Engineer: A helical aspartate, touched by three residues of the starting nanobody, marks the site on our target, the KH-like domain of the GTPase Der from Acinetobacter baumannii.

The target is: LKVSPAKLTQILNDATDQHQPPTVQGRRIKMRYAHMGGQNPPTIVIHGNKVDKTPADYRRYLENVFRKVYKLEGTPVKIEFKTSE

The starting nanobody is: EVQLVESGGGVVQPGRSLRLSCAASGFEFFLYQLHWVRQAPGKGLEWIGNIFVAGHTKYNPSLKSLVTISRDDSTNTLYLQMNSLRAEDTAIYYCARSKSSHRRPILDYWGKGTLVTVSS

Computed backbone of the complex, before any changes:
Amino acid sequence: LKVSPAKLTQILNDATDQHQPPTVQGRRIKMRYAHMGGQNPPTIVIHGNKVDKTPADYRRYLENVFRKVYKLEGTPVKIEFKTSE
Amino acid sequence: EVQLVESGGGVVQPGRSLRLSCAASGFEFFLYQLHWVRQAPGKGLEWIGNIFVAGHTKYNPSLKSLVTISRDDSTNTLYLQMNSLRAEDTAIYYCARSKSSHRRPILDYWGKGTLVTVSS
Repeated sequence: LKVSPAKLTQILNDATDQHQPPTVQGRRIKMRYAHMGGQNPPTIVIHGNKVDKTPADYRRYLENVFRKVYKLEGTPVKIEFKTSE
Repeated sequence: EVQLVESGGGVVQPGRSLRLSCAASGFEFFLYQLHWVRQAPGKGLEWIGNIFVAGHTKYNPSLKSLVTISRDDSTNTLYLQMNSLRAEDTAIYYCARSKSSHRRPILDYWGKGTLVTVSS
């Protein structure tokens, strides 16, 4: 599965519009953009502020969104977070 | 080249149900949030609801019990199911595509609408 950063980011923006990321220590987690990281399993790398603090339930929500959009039923989708300055 | 074409409108008796369709072309339908909006004669635009890329829906609270939005990404079609129709549901019904935004959705392309008339 090869998906452009622009398309992944569009799906990410839709997902965060549907359900906003939580606050951690008084500051909201901000998810800025996404790109593919790897293929076995499909891995989506999300960059942003405080994204390393993302709770397990929100990570699971994002996994489910991407799995559903790309019809990866039965295939684990891995989310990796990378915090920006 | 982006096109949204509503269909399924017409004259219907009060209390009946009606399903509207919106056929999409010219863009990658499955990547977009989609909306239904209506405009009754002499009134402003009224948002009905939307459906997110992964299929979750949100509705105008005043209409929530009467409408259901769904999408079929295999046929690039958006649907609006309306139940228990009343005379005040007479309107032109539009489908629209959202341009994603940090603050709120921006409806960048609209269909030309389909007229629903609820009348005895």

Analyst: That is the target's Asp14, numbering each chain sequentially rather than by an antibody scheme. Every structure and change in binding here is predicted, not measured. The binder reaches Asp14 through Gln33 in CDR1 and Phe52 and Val53 in CDR2. Its Glu28 forms a salt bridge with target Lys7, while its Phe30 and Leu31 rest on target Val69 and Ile11, respectively.

Engineer: What does Q33R+F52Y do for the binder?

Analyst: It ranks higher than the start and becomes the parent. Gln33 hydrogen-bonds to target Asp14 and Asp17, whereas arginine makes salt bridges with both, plausibly a better match for two neighbouring acids. Tyr52 keeps the ring against target Asp14 and Gln18 but leaves Asp17, and binder Phe30 gains target Tyr70. Neither replacement can be credited alone.

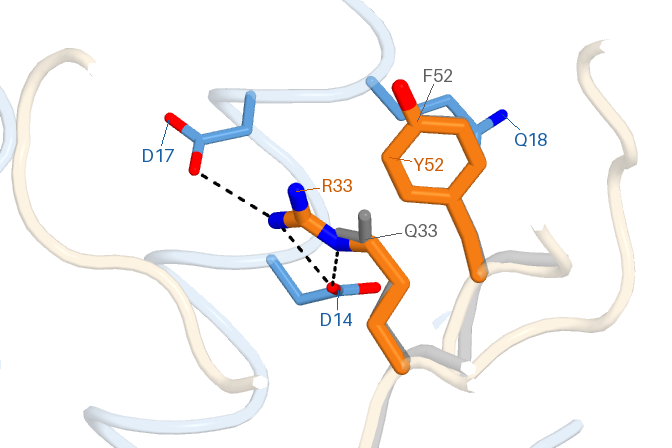
Q33R+F52Y beside target Asp14, Asp17 and Gln18, with old side chains gray, new ones orange and target residues blue. Here and below, any dashes link polar atoms that lie close in one sampled model; the text follows the consensus of the predictions, so the two can differ.

Engineer: And V53I+S101G+H102G on that parent?

Analyst: The ranking is about the same, so the parent stays. Ile53 repeats valine's contacts with target Asp14 and Val69. In CDR3, Ser101 and His102 only graze target Asp17; Gly101 adds a backbone hydrogen bond there, to no evident benefit.

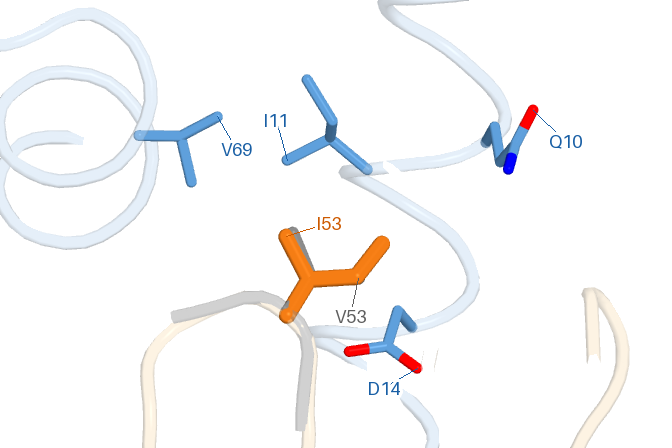
V53I with target Gln10, Ile11, Asp14 and Val69.

Engineer: How does H56N+S101G+R104Q fare?

Analyst: It ranks level with the parent and is set aside. Binder residues 101 and 102 gain backbone hydrogen bonds to target Asp17, and binder Arg103 reaches target Gln20. However, Asn56 in CDR2 lacks histidine's hydrogen bond to target Gln18, and contacts with target Lys68 and Tyr70 disappear. Gains and losses may cancel.

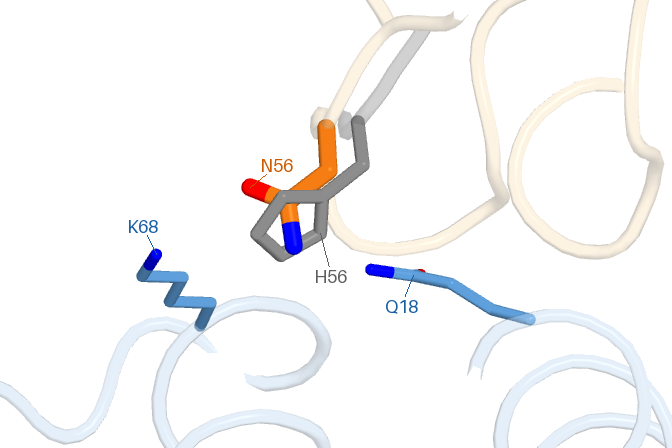
H56N with target Gln18 and Lys68.

Engineer: What about just S101G+H102G?

Analyst: There is no real change in rank, and the parent stands. Both glycines trade a glancing contact with target Asp17 for a backbone hydrogen bond, and binder Ser100 bonds to the backbone of target Asn13. Glycine lets a backbone approach closely, but its flexibility may offset the gain.

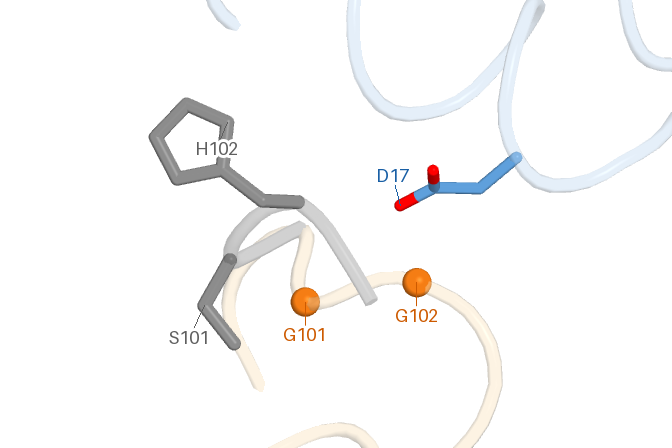
S101G+H102G near target Asp17, with the old binder laid onto the new pose.

Engineer: And the pairing V53I+H102G?

Analyst: It roughly ties with the parent and is not kept. The larger Ile53 now reaches target Ile11, while Gly102 loses histidine's faint contact with target Asp17. The extra hydrophobic packing does not register in the ranking.

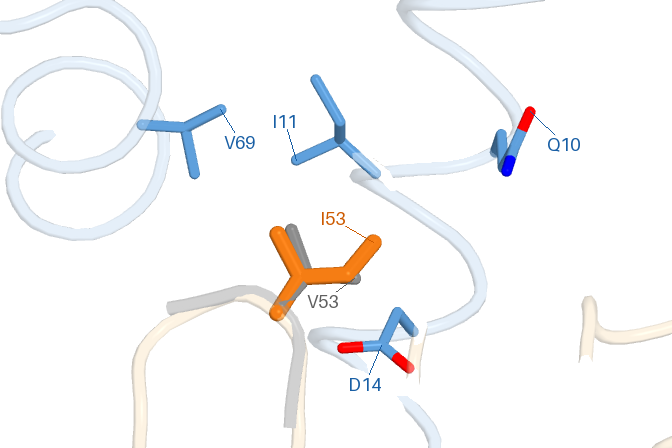
V53I among target Gln10, Ile11, Asp14 and Val69.

Engineer: What comes of S101G+H102G+R104Q?

Analyst: It ranks neither higher nor lower, leaving the parent in place. The glycines merely brush target Asn13 and Asp17, and binder position 104 stays unengaged. Binder Ser100 settles against target Gln10, but binder Arg103 nears target Arg28, a possible repulsion.

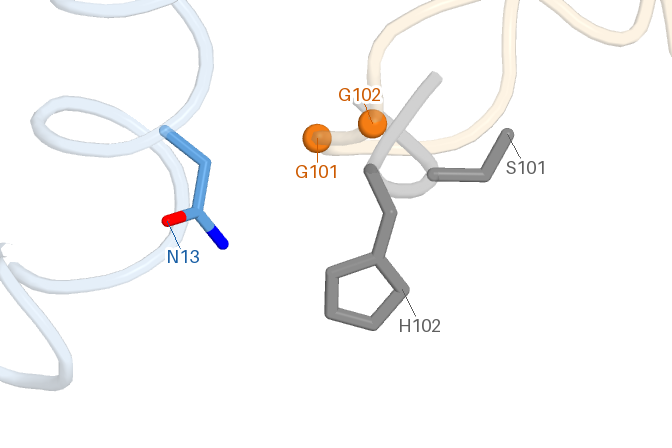
S101G+H102G near target Asn13.

Engineer: Suppose we extend that to H56N+S101G+H102G+R104Q?

Analyst: The rank holds steady, and so does the parent. Asn56 again gives up the hydrogen bond to target Gln18. Binder Gly101 and Ser100 gain bonds to target Asp17 and the Asp14 backbone, respectively, perhaps an even exchange.

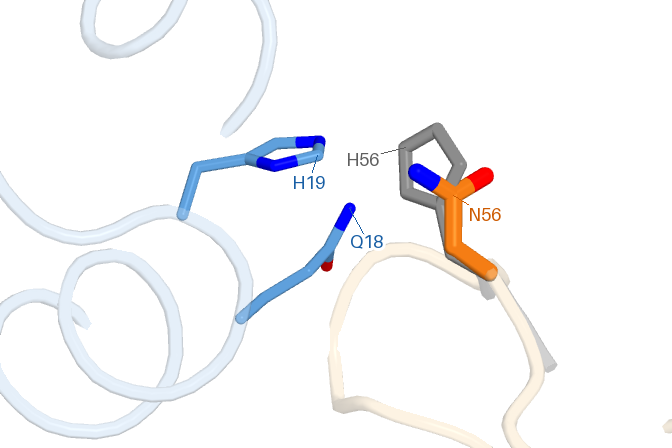
H56N with target Gln18 and His19.

Engineer: Where does V53I+S98G+H102G+R104Q land?

Analyst: It ranks slightly higher, and all four replacements enter the parent. Ile53 adds target Ile11 to valine's contacts, a sensible hydrophobic match, though V53I+H102G does that without ranking higher. Binder positions 98 and 104 have no lasting target contact before or after, and 102 still only skims Asp17, so the contacts do not explain the small gain.

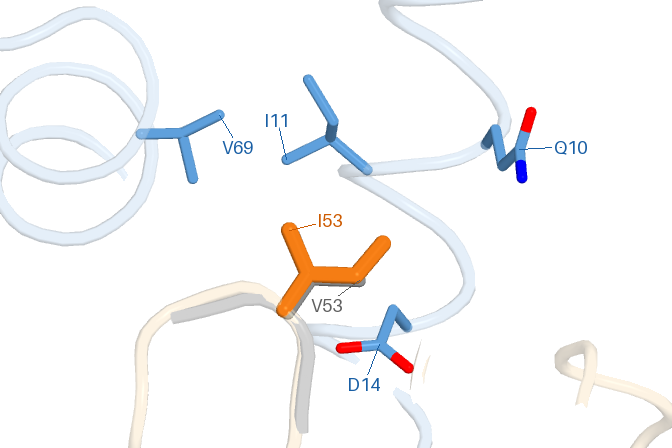
V53I beside target Gln10, Ile11, Asp14 and Val69.

Engineer: From there, what does S100A+S101G do?

Analyst: Its rank matches the parent's, so it is dropped. Ala100 loses serine's hydrogen bond to target Asp17 but lies against that residue and Asn13. The backbones of binder Gly101 and Gly102 bond to Asp17 instead, possibly making up for the missing hydroxyl.

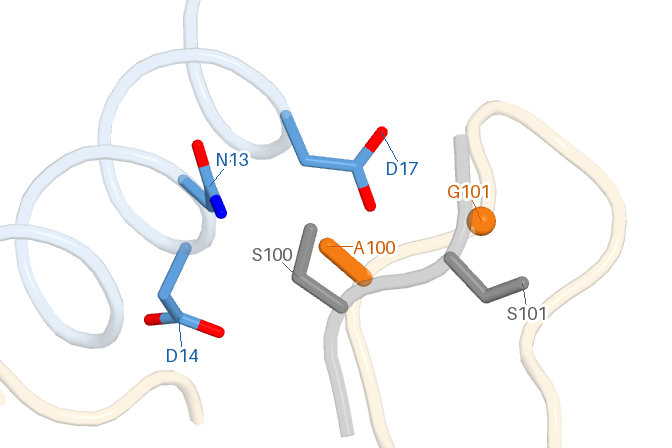
S100A+S101G with target Asn13, Asp14 and Asp17.

Engineer: How about H56N+S101G+I106L?

Analyst: This variant ranks about the same and is not adopted. Asn56 leans on target Gln18 as histidine does, and binder position 106 stays off the interface. Binder Ile53 picks up target Gln10, while packing against target Tyr70 and Asn13 is lost.

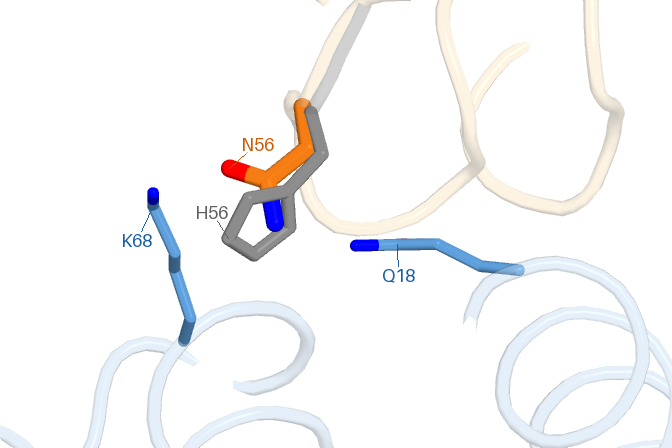
H56N near target Gln18 and Lys68.

Engineer: What happens with R33L+A54W+S100M?

Analyst: It ranks far lower and is rejected. No reliable bound arrangement emerges, so only the parent's contacts offer clues. Leucine cannot replace Arg33's salt bridges to target Asp14 and Asp17. Tryptophan may be too bulky where Ala54 meets target Val65 and Lys68, and methionine lacks Ser100's hydroxyl for Asp17. Any of these could contribute.

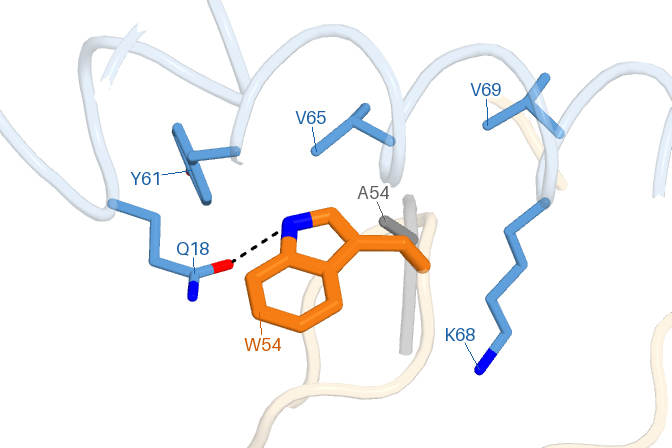
A54W with target Gln18, Tyr61, Val65, Lys68 and Val69.

Engineer: And L34M+S100A?

Analyst: The ranking hardly moves, and the parent remains. Neither leucine nor methionine at binder position 34 engages the target. Ala100 still rests on target Asn13 without serine's bond to Asp17, suggesting that this bond is dispensable.

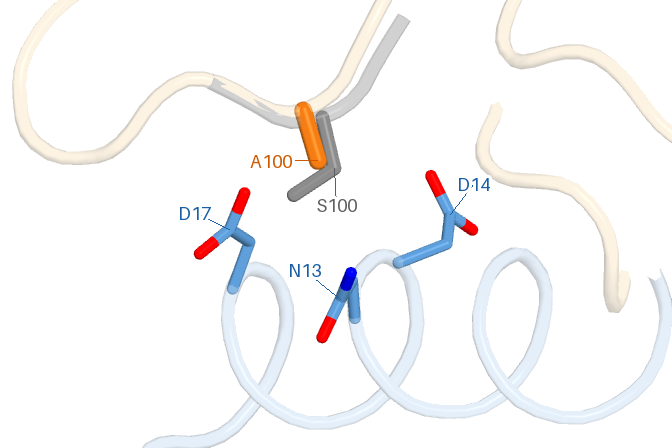
S100A with target Asn13, Asp14 and Asp17.

Engineer: What is the result for E28Q+R33Y+G102N?

Analyst: It ranks far lower than the parent, which stays. The variant cannot be placed on the target with confidence. It removes the charges that pair Glu28 with target Lys7 and Arg33 with target Asp14 and Asp17, while Gly102 has little contact to lose. Both variants lacking Arg33 fall sharply, which implicates that residue without isolating it.

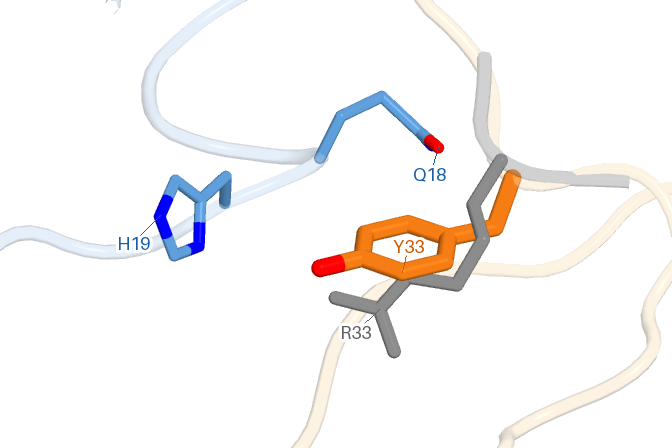
R33Y near target Gln18 and His19, with the old binder laid onto the new pose.

Engineer: How does H56N+S100A+S101G compare?

Analyst: Ranking slightly higher, it becomes the parent. Asn56 keeps the packing on target Gln18, Ala100 keeps target Asn13 but loses the bond to Asp17, and Gly101 only grazes Asp17. Since S100A+S101G is neutral on the same parent, H56N may tip the balance here, though other variants carrying it show no gain. No new contact accounts for this.

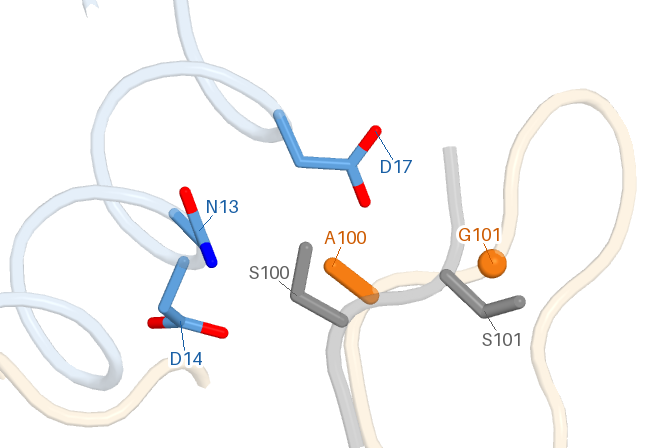
S100A+S101G beside target Asn13, Asp14 and Asp17.

Engineer: What about K99P+P105G?

Analyst: This one ranks higher, and both replacements are carried forward. Neither position holds onto the target before or after, but their CDR3 neighbours gain backbone hydrogen bonds: Gly101 to target Gln10, Gly102 to the backbone of target Asp14, and Gln104 to target Asp17. Proline restricts a backbone and glycine frees it, so moving the rigid point probably helps the loop lie along the helix. Their separate effects are unknown.

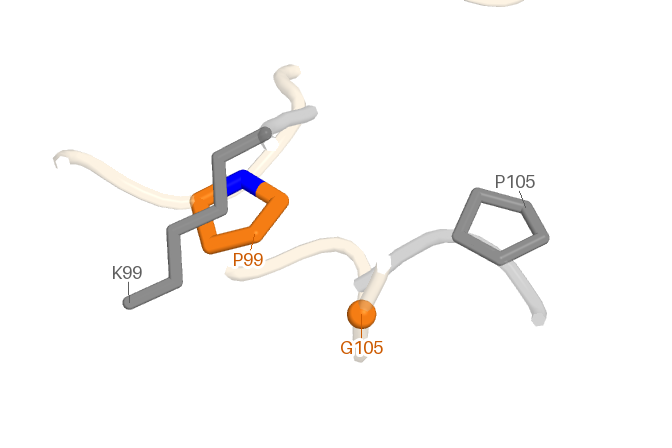
K99P+P105G, with no target residue close enough to be drawn.

Engineer: And G102L+R103W+Q104Y in that loop?

Analyst: It ranks far lower and is discarded. In the parent, Arg103 forms a salt bridge with target Asp17 and hydrogen-bonds to target Asn13 and Thr16; tryptophan keeps none of this. Leu102 exchanges the backbone bond to target Asp14 for packing on Asp17, Tyr104 disengages, and binder Gly101 loses its bonds too. Bulky, largely nonpolar side chains seem ill suited to this polar stretch.

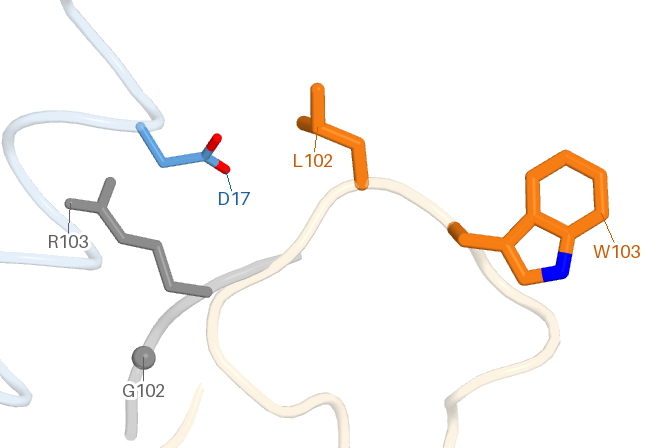
G102L+R103W near target Asp17, with the old binder laid onto the new pose.

Engineer: Where does Y52T+G101L+G102K+R103E rank?

Analyst: Far lower, so the parent is retained. With no trustworthy model of the complex, the reasons are tentative. Glu103 would put a negative charge beside target Asp17, side chains at 101 and 102 could obstruct the loop's close approach, and Thr52 lacks the ring that covers target Asp14 and Gln18.

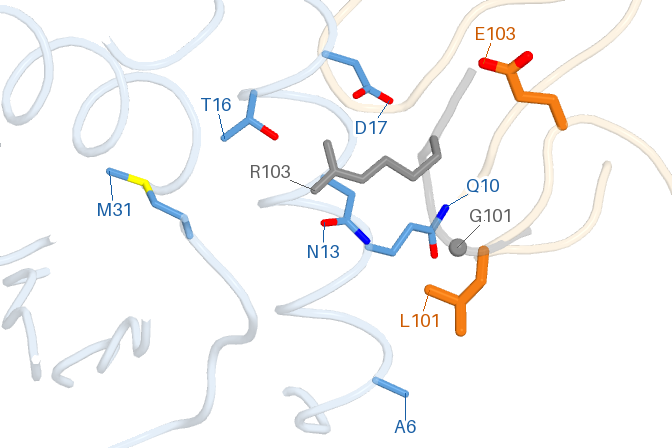
G101L+R103E with target Ala6, Gln10, Asn13, Thr16, Asp17 and Met31.

Engineer: What does N56Q+R103S give?

Analyst: A far lower rank, and neither replacement is kept. Short, neutral Ser103 loses arginine's hold on target Asn13, Thr16 and Asp17, and binder Gly101 loses its bonds to target Gln10 and Asn13. Gln56 only skims target Gln18 and Tyr61. New contacts, including a hydrogen bond from binder Tyr52 to Gln18, do not compensate. Losing Arg103 is the likelier cause, though it is not isolated.

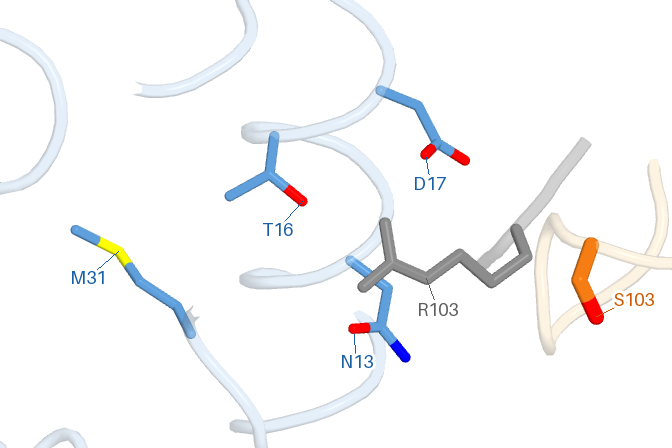
R103S with target Asn13, Thr16, Asp17 and Met31.

Engineer: Which design is best overall?

Analyst: The parent completed by K99P+P105G, which ranks far higher than the start and has a confidently predicted interface. It carries Q33R+F52Y+V53I+H56N+S98G+K99P+S100A+S101G+H102G+R104Q+P105G.

Its sequence is: EVQLVESGGGVVQPGRSLRLSCAASGFEFFLYRLHWVRQAPGKGLEWIGNIYIAGNTKYNPSLKSLVTISRDDSTNTLYLQMNSLRAEDTAIYYCARGPAGGRQGILDYWGKGTLVTVSS

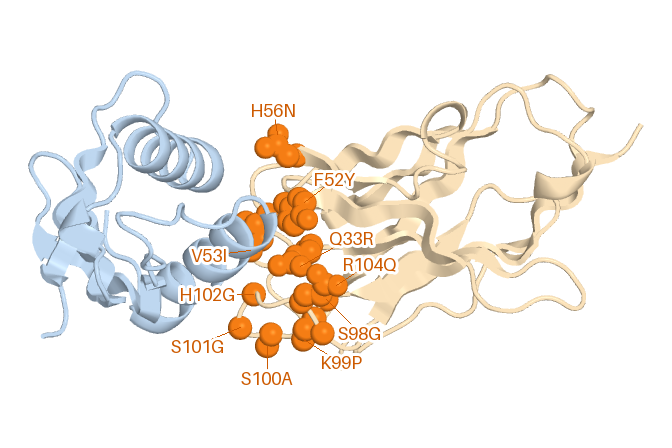
The whole final complex, with the target pale blue, the binder pale orange and side chains that differ from the start as orange spheres.

Engineer: So what does this target want from a binder?

Analyst: The predictions favor complementary charge: binder Arg33 across target Asp14 and Asp17, binder Arg103 at target Asp17, Asn13 and Thr16, and binder Glu28 opposite target Lys7. Beside these, hydrophobic Phe30, Leu31 and Ile53 on the binder cover target Ile11, Val69 and Tyr70. A ring at binder position 52 lies over target Asp14 and Gln18, and a small residue at 54 fits against target Val65.

In CDR3, they favor a loop whose backbone can hydrogen-bond to the helix, with glycines at 101 and 102 and Pro99 paired with Gly105. Those two central glycines alone leave the rank unchanged, so loop shape appears to matter. The changes to avoid, although seen only in combinations, are removing either arginine, putting an acid beside the target's aspartates, and crowding binder positions 54, 101 or 102 with large side chains.